# Mutating a minibinder against a CheW-like domain-containing protein

The target was a CheW-like domain-containing protein from Paenibacillus.

Target sequence: MLTAESEQYIVSRLGGEKHAINIRDIDEIIKMEHITGVPNSKPFIKGVINLRGRIVPVISMCRRFGIPETPVKAQSRIIVVRYKQEAMGIIVDAVEKVTSFQEIESPLESHESDGAQYMDGIGQSSEGLISILNIERLFGEG

Starting minibinder sequence: HITLDEAFEQLKEIKKQMIKYGIDPAVAEPRMLRVAEILYEQGEEDDGELIESLAKALVKHLIKLANQ

The predicted pose of the binder on its target:
């Protein structure tokens, strides 16, 4: 029952949709900073930030999903995620809450969802269905 | 008096200290929750709720790591 402790997720808003990121994958959450463009980078890479002397690439999830970007808002944040010693910043429109999911469904059952290829699953919550990001796939070759 | 971004940074620093110095997560939890209390005292209810839930989740995660 509690032997496989419930995973905890940060729920953030990207455009009109909510997305969840496992707390274990998050290094830190920071305010928007100036992002320095990188010539000839992949389209979804907005550029880099200098995080205390460490250069961290920042990506647009909208570009990664292939949907129109939203403007940066006052609530916009960069979530710094980590996979195998690599770090990346993800721009989100807002960080809303932390939650757990009682049930997680396969993303293949939600074929109409943009960016389904980057999802671990769809989490069921009291407020509806929330897409769970697969951080490993974000770092994978695109 | 702190901003939401300062609250995020304070939680990160407490987490960093716990990992670096091996501080018991249960000892660190009141420190993390204090960050949320400051936001509540400022009238920032939504931010307070966010930081409180994040603090609890971080402690839970760190306890899980400590038991490995």
């Amino acid at each position: 029952m509690l032997t496989a402790e419930s995973e905890q997720y940060i729920v953030s808003r990207l455009g009109g949709e909510k997305h969840a990121i496992n707390i274990r994958d998050i290094d830190e959450i920071i305010k928007m900073e100036h992002i320095t463009g990188v010539p000839n980078s992949k389209p979804f890479i907005k550029g880099v930030i200098n995080l205390r002397g460490r250069i961290v690439p920042v990506i647009s999830m909208c570009r990664r999903f292939g949907i129109p970007e939203t403007p940066v808002k006052a609530q916009s944040r960069i979530i710094v995620v980590r996979y195998k010693q690599e770090a990346m910043g993800i721009i989100v429109d807002a960080v809303e809450k932390v939650t757990s999911f009682q049930e997680i469904e396969s993303p293949l059952e939600s074929h109409e969802s943009d960016g389904a290829q980057y999802m671990d699953g769809i989490g069921q919550s009291s407020e509806g269905l929330i897409s769970i990001l697969n951080i490993e796939r974000l770092f994978g070759e695109g | 008096h702190i901003t939401l971004d300062e609250a995020f940074e304070q939680l990160k620093e407490i987490k960093k200290q716990m990992i670096k110095y091996g501080i018991d997560p249960a000892v660190a939890e009141p420190r993390m929750l204090r960050v949320a209390e400051i936001l509540y005292e400022q009238g920032e209810e939504d931010d307070g709720e966010l930081i409180e839930s994040l603090a609890k989740a971080l402690v839970k995660h760190l306890i899980k790591l400590a038991n490995q």

The structures and outcomes described here are all computed predictions, and none has been tested in an experiment.

1. The first step was S53V, which sharply reduced predicted affinity for the target. Ser53, on the binder's third helix, had rested against target Val98, but with valine there the binder could not be placed with confidence. Pairing two valines sounds reasonable, yet the branched side chain may have needed more room than this spot offered. The starting design remained the incumbent, the best design so far.

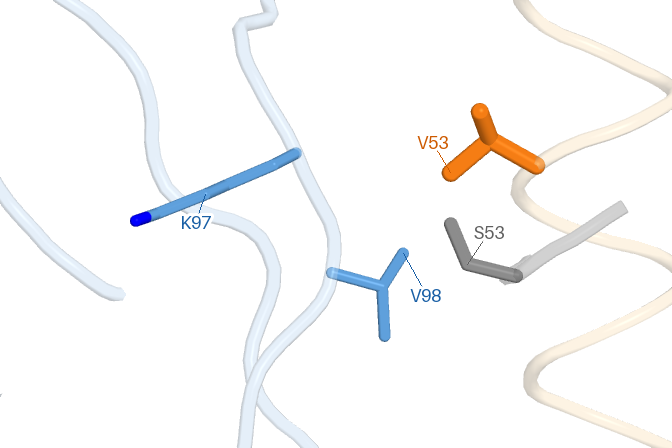
S53V beside target Lys97 and Val98, with the old side chain in gray, the new one in orange and target residues in blue. These views use one predicted model apiece and draw its polar contacts as dashes; the description keeps to bonds found in a majority of the models.

2. The K60N form was predicted to perform better against the target than the incumbent. Lys60, on the binder's third helix, had only grazed target Gln8. Asn60 lay against target Ala4 and Glu5 and formed hydrogen bonds with Gln8 and the backbone of Glu5 and Ser6. A short amide can both donate and accept hydrogen bonds, which probably suited this loop. K60N was carried forward.

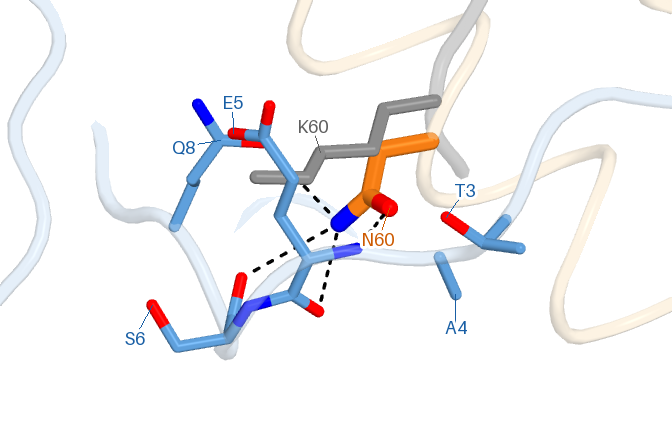
K60N with target Thr3, Ala4, Glu5, Ser6 and Gln8.

3. The D5F variant performed far worse than the incumbent in the predictions. Asp5, on the binder's first helix, had touched target Lys31 and formed a salt bridge with target Arg77. The variant had no reliable binding pose. A compact acid seems to have suited these basic neighbours in a way that a large, uncharged ring could not.

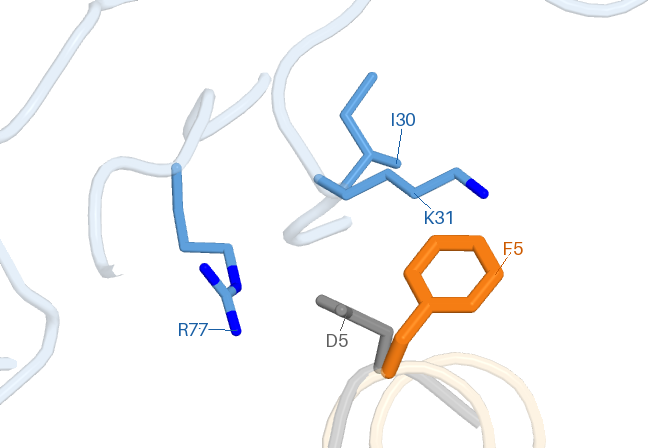
D5F laid onto the earlier design's pose, near target Ile30, Lys31 and Arg77.

4. The computed verdict on N60E was a setback. Glutamate still touched target Glu5, but it put one negative charge beside another and made none of asparagine's hydrogen bonds. Binder Ala57 also lost contact with target Ile23. The missing bonds were a likely cause, perhaps compounded by repulsion, and Asn60 stayed.

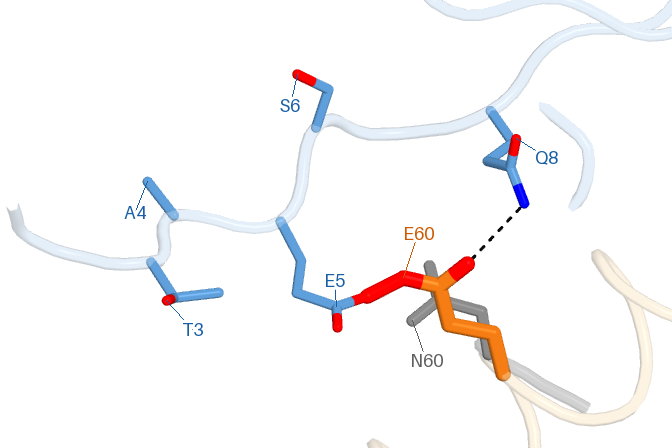
N60E with target Thr3, Ala4, Glu5, Ser6 and Gln8.

5. Predicted affinity after M18A improved greatly. Neither methionine nor alanine at this position on the binder's first helix made a consistent contact with the target, so the contacts did not explain the gain. Alanine favors helices, and an effect on the binder's own fold is one possibility. The new incumbent carried M18A/K60N.

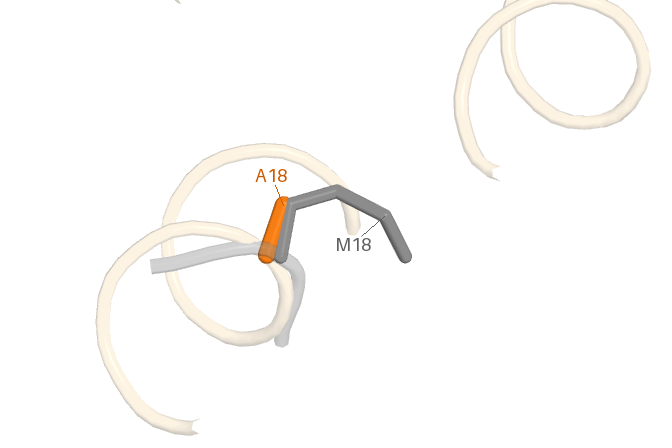
M18A on the binder, with no target residue near enough to be drawn.

6. Against the target, the L54F form was predicted to do much worse than the incumbent. Leu54, on the binder's third helix, had nestled against target Ile10 and Val98. Phenylalanine kept those partners and also reached target Ile23 and Ile29, but binder Lys64 lost its salt bridge with target Glu7. The ring may have fitted this hydrophobic patch poorly and nudged the helix. Touching more residues did not make a better design.

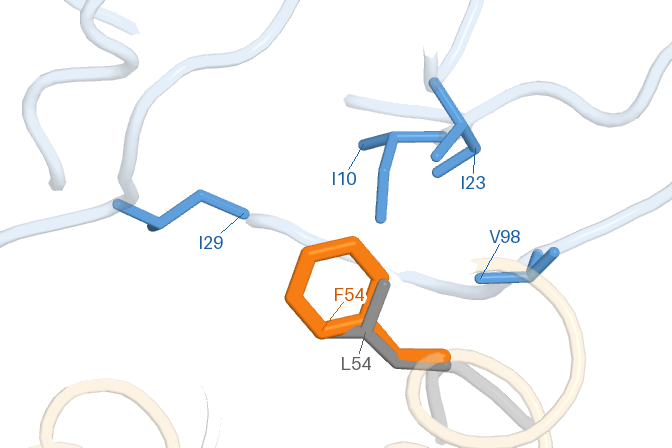
L54F among target Ile10, Ile23, Ile29 and Val98.

7. The H61Q variant fell far below the incumbent in modelled performance. His61, on the binder's third helix, had leaned on Arg24 in a target helix, and glutamine left the binding arrangement uncertain. Glutamine can mimic some of histidine's hydrogen bonding, so the flat ring lying against the arginine may have been what mattered.

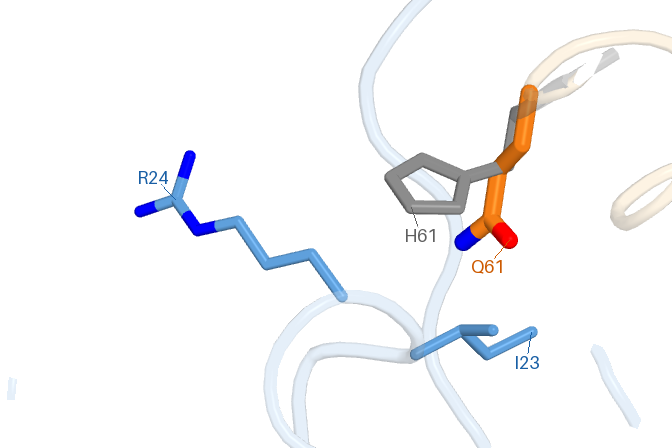
H61Q beside target Ile23 and Arg24.

8. For F8L, the prediction was a large setback. In the incumbent, Phe8 on the binder's first helix covered Ile29 and Val95, both in target strands. With leucine, no dependable complex emerged. Leucine is hydrophobic too, but it probably lacked the reach and broad face needed to span these residues.

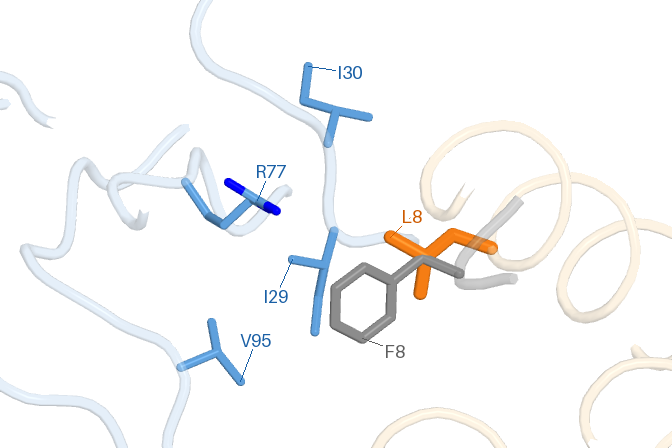
F8L with target Ile29, Ile30, Arg77 and Val95.

9. Computed affinity after F8I dropped steeply. The ring's contacts with target Ile29 and Val95 again gave way to an uncertain pose. Isoleucine is smaller than phenylalanine and branches close to the backbone. Together with the leucine result, this suggested that binder position 8 needed size or aromatic shape as well as a greasy surface.

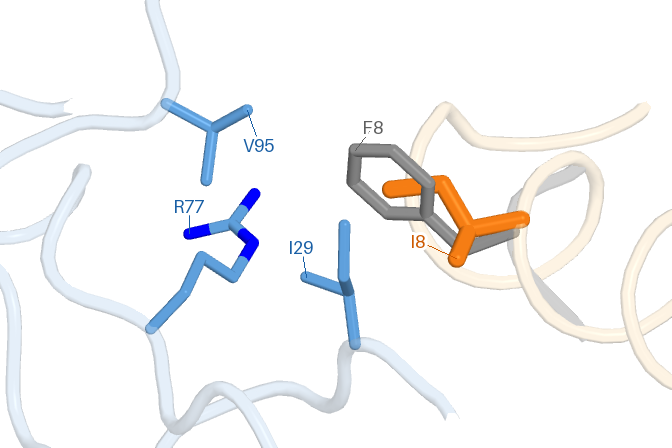
F8I superimposed on the earlier design's pose, with target Ile29, Arg77 and Val95.

10. The D5K form was predicted to fare far worse than the incumbent. The mutation replaced the binder's salt-bridge partner for target Arg77 with a long, positively charged side chain, and no convincing pose remained. In the old arrangement, lysine would have faced both Arg77 and Lys31 on the target, a likely mismatch in charge and length.

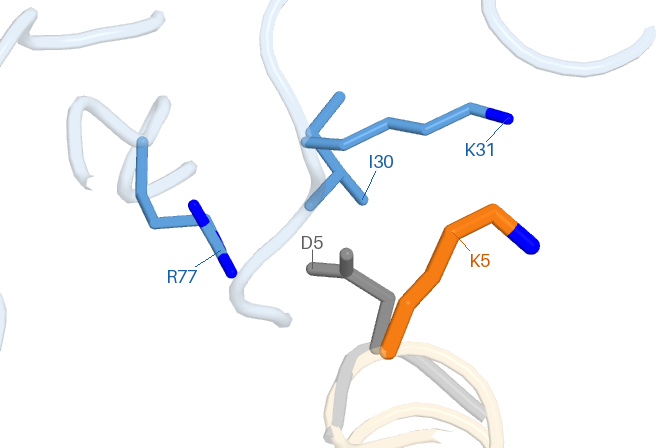
D5K laid onto the earlier design's pose, near target Ile30, Lys31 and Arg77.

11. Against the target, the S53Y variant had much poorer predicted performance than the incumbent. Binder Ser53 had sat against target Val98, whereas the tyrosine version found no trustworthy placement. Tyrosine retains a hydroxyl but carries it at the end of a large ring, which probably could not fit where the helix approached the target strand.

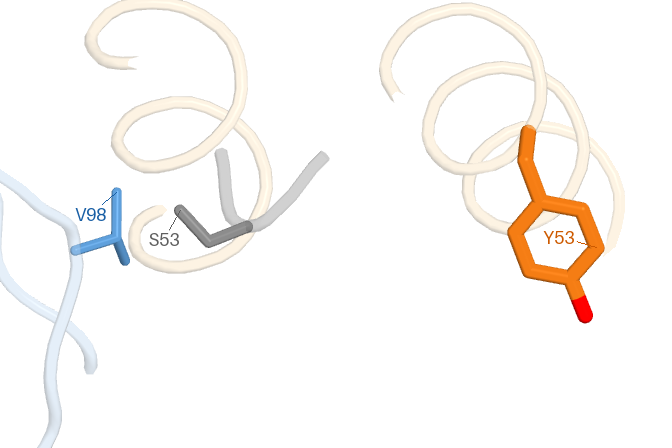
S53Y overlaid on the earlier design's pose, beside target Val98.

12. L50H came out as a major predicted setback. Leu50, on the binder's third helix, had lain against target Val95 and Lys97, and histidine left the complex poorly defined. Although lysine has a charged tip, its stem is hydrocarbon. These target residues may therefore have offered a largely nonpolar surface, better matched by leucine than by a polar ring.

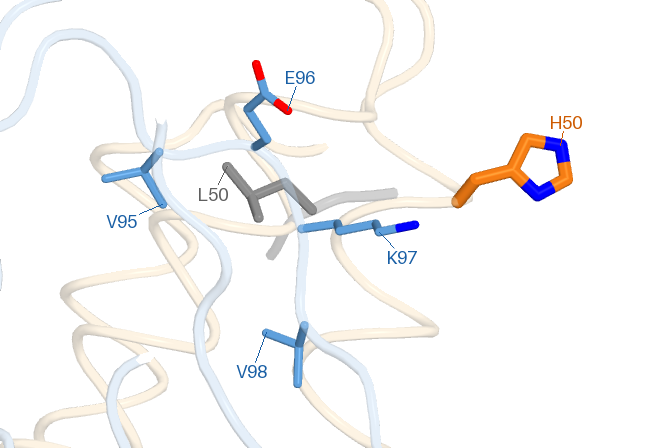
L50H laid onto the earlier design's pose, with target Val95, Glu96, Lys97 and Val98.

13. Expected affinity after N60K was greatly reduced. In the incumbent, binder Asn60 had made hydrogen bonds with target Gln8 and the backbone of target Ser6. The restored lysine simply rested on Gln8. This reversed step 2 in a design that now contained Ala18, and it indicated that asparagine was still valuable there, probably for its bonds to the loop.

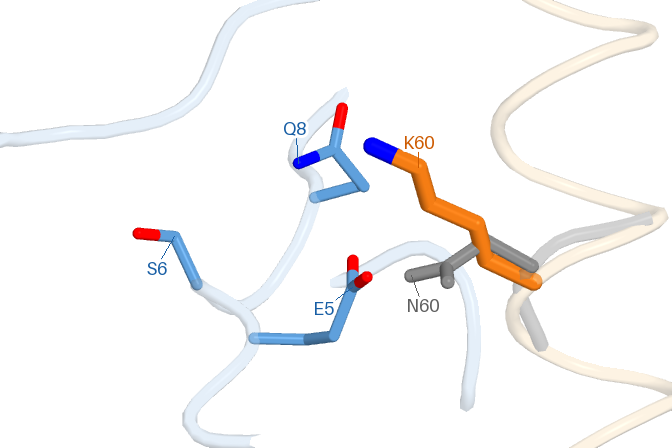
N60K with target Glu5, Ser6 and Gln8.

14. In the predictions, the S53T form performed far worse than the incumbent. Threonine adds just a methyl group to serine and keeps the hydroxyl, yet the binder no longer had a well-defined seat against target Val98. With valine and tyrosine also faring badly, the simplest reading was that binder position 53 had little room for anything larger than serine.

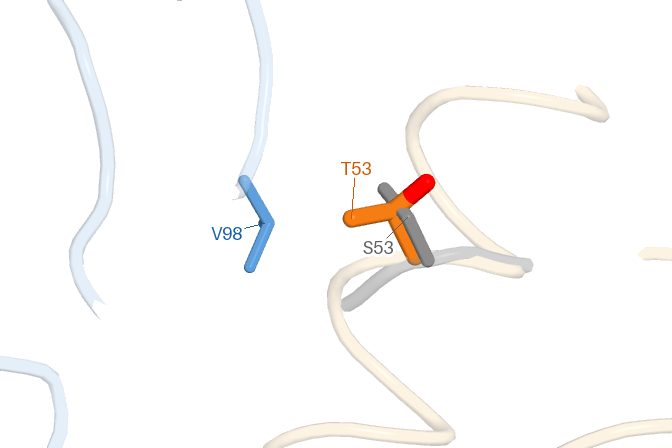
S53T superimposed on the earlier design's pose, beside target Val98.

15. The D5I variant was computed to perform much worse than the incumbent. Binder Asp5 had engaged target Lys31 and Arg77, while the isoleucine version could not be positioned reliably. A branched hydrocarbon cannot form a salt bridge, and any packing it offered against those side chains was apparently a poor substitute.

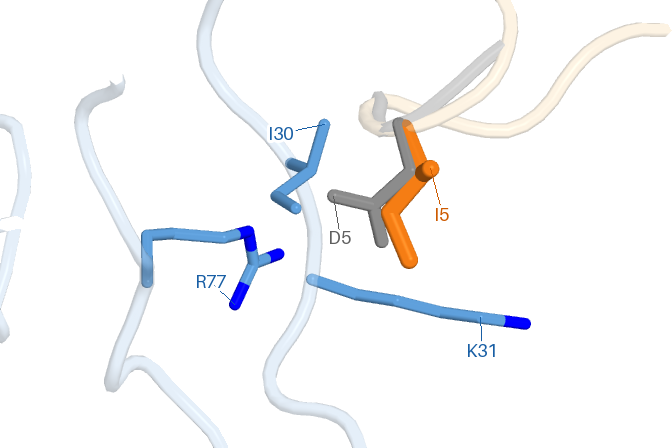
D5I overlaid on the earlier design's pose, near target Ile30, Lys31 and Arg77.

16. The modelled result for L54D was a severe setback. Binder Leu54 had covered target Ile10 and Val98, and with aspartate no credible pose was found. Burying a carboxylate against nonpolar residues strips away its water without supplying a partner. Taken with step 6, this suggested that the site wanted a hydrophobic side chain of about leucine's size.

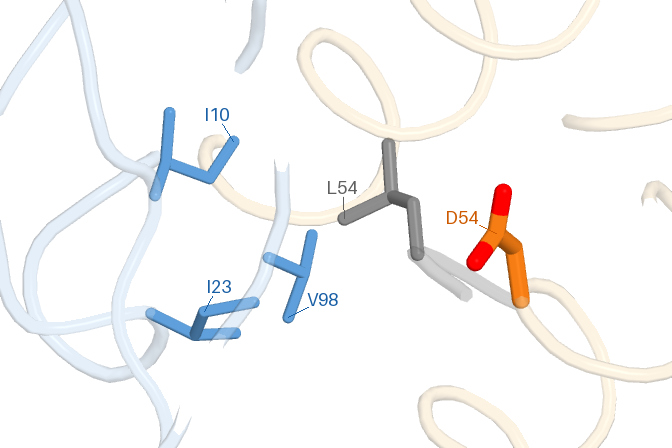
L54D laid onto the earlier design's pose, among target Ile10, Ile23 and Val98.

17. Predicted affinity after N60H fell sharply. Binder Asn60's hydrogen bonds to target Gln8 and the Ser6 backbone gave way to faint contacts with target Ala4 and Ser6. Binder Ser53 also lost its contact with target Val98. Histidine can form hydrogen bonds, but its ring probably could not present a donor and acceptor where the small amide had.

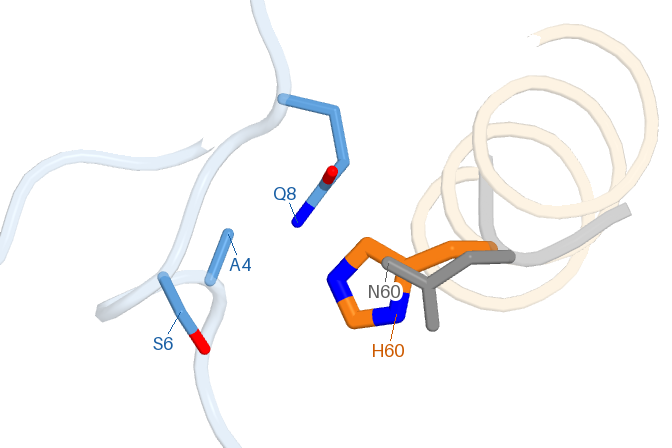
N60H with target Ala4, Ser6 and Gln8.

18. Against the target, the D5E form was predicted to perform far worse than the incumbent. Glutamate preserved the negative charge and added only a methylene group, yet the binder's placement became uncertain. Charge alone thus seemed insufficient at binder position 5. Aspartate's shorter reach may have been what let it pair with target Arg77 while sitting against target Lys31.

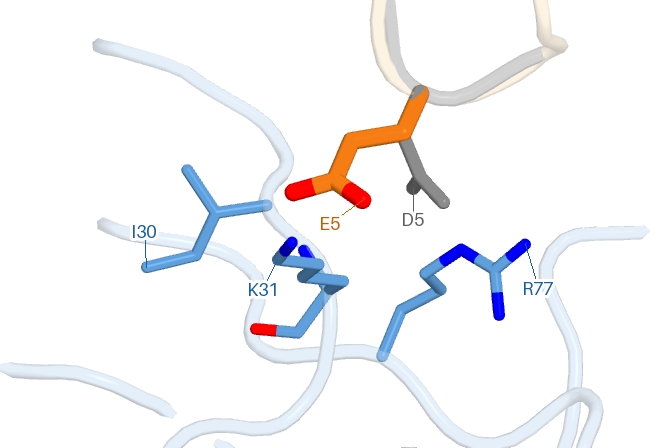
D5E superimposed on the earlier design's pose, near target Ile30, Lys31 and Arg77.

19. The K12F variant performed better than the incumbent in the predictions. Lys12, on the binder's first helix, had formed a salt bridge with target Glu28 but also sat near the positive charge of target Arg52. Phe12 spread across target Ile26, Asp27, Glu28 and Ile29. Broader packing and relief from repulsion probably outweighed losing both the salt bridge and binder Lys15's hydrogen bond to the target Asp27 backbone. K12F was kept.

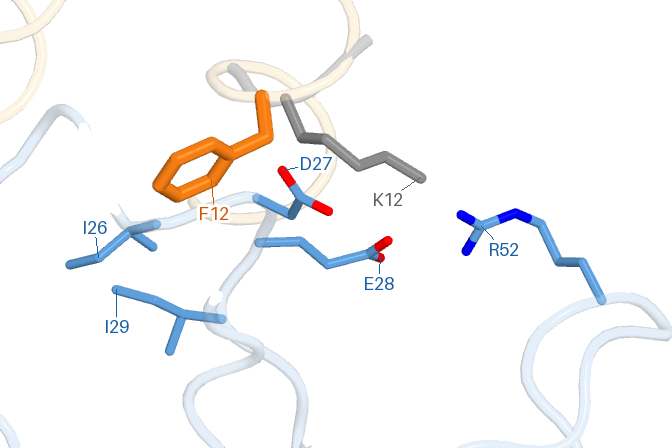
K12F with target Ile26, Asp27, Glu28, Ile29 and Arg52.

The best design in the series carried K12F/M18A/K60N. It ranked far above the start, and its interface was predicted with confidence.

Final sequence: HITLDEAFEQLFEIKKQAIKYGIDPAVAEPRMLRVAEILYEQGEEDDGELIESLAKALVNHLIKLANQ

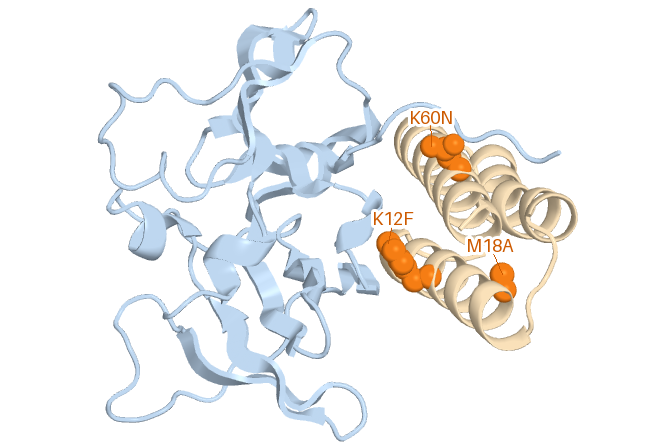
The whole final complex, with the target in pale blue, the binder in pale orange and the side chains changed by K12F/M18A/K60N as orange spheres.

The predictions favored a binder that met this target mainly through its first and third helices. On the first, they favored aspartate at position 5 for target Lys31 and Arg77, phenylalanine at 8 over target Ile29 and Val95, and phenylalanine at 12 along target Ile26 to Ile29. Alanine was preferred to methionine at 18, for reasons the contacts did not reveal.

On the third helix, they favored leucine at 50 against target Val95 and Lys97, a small serine at 53 beside target Val98, and leucine at 54 against target Ile10 and Val98. Asparagine at 60 supplied hydrogen bonds to the target's N-terminal loop, and histidine at 61 met target Arg24. Other contacts in the final model, including binder Lys15's hydrogen bond to the target Ile26 backbone and binder Lys64's salt bridge with target Glu7, came from positions that were never varied.

The binder changes to avoid, according to the predictions, were enlarging Ser53, trading the Phe8 ring for a smaller aliphatic side chain, making either leucine polar, or putting a bulky ring at 54. Longer or charged replacements for Asn60 also did poorly, as did glutamine for His61. Even conservative mutations such as D5E and S53T were costly, which suggests that this target wants side chains matched as closely in length and shape as in chemistry.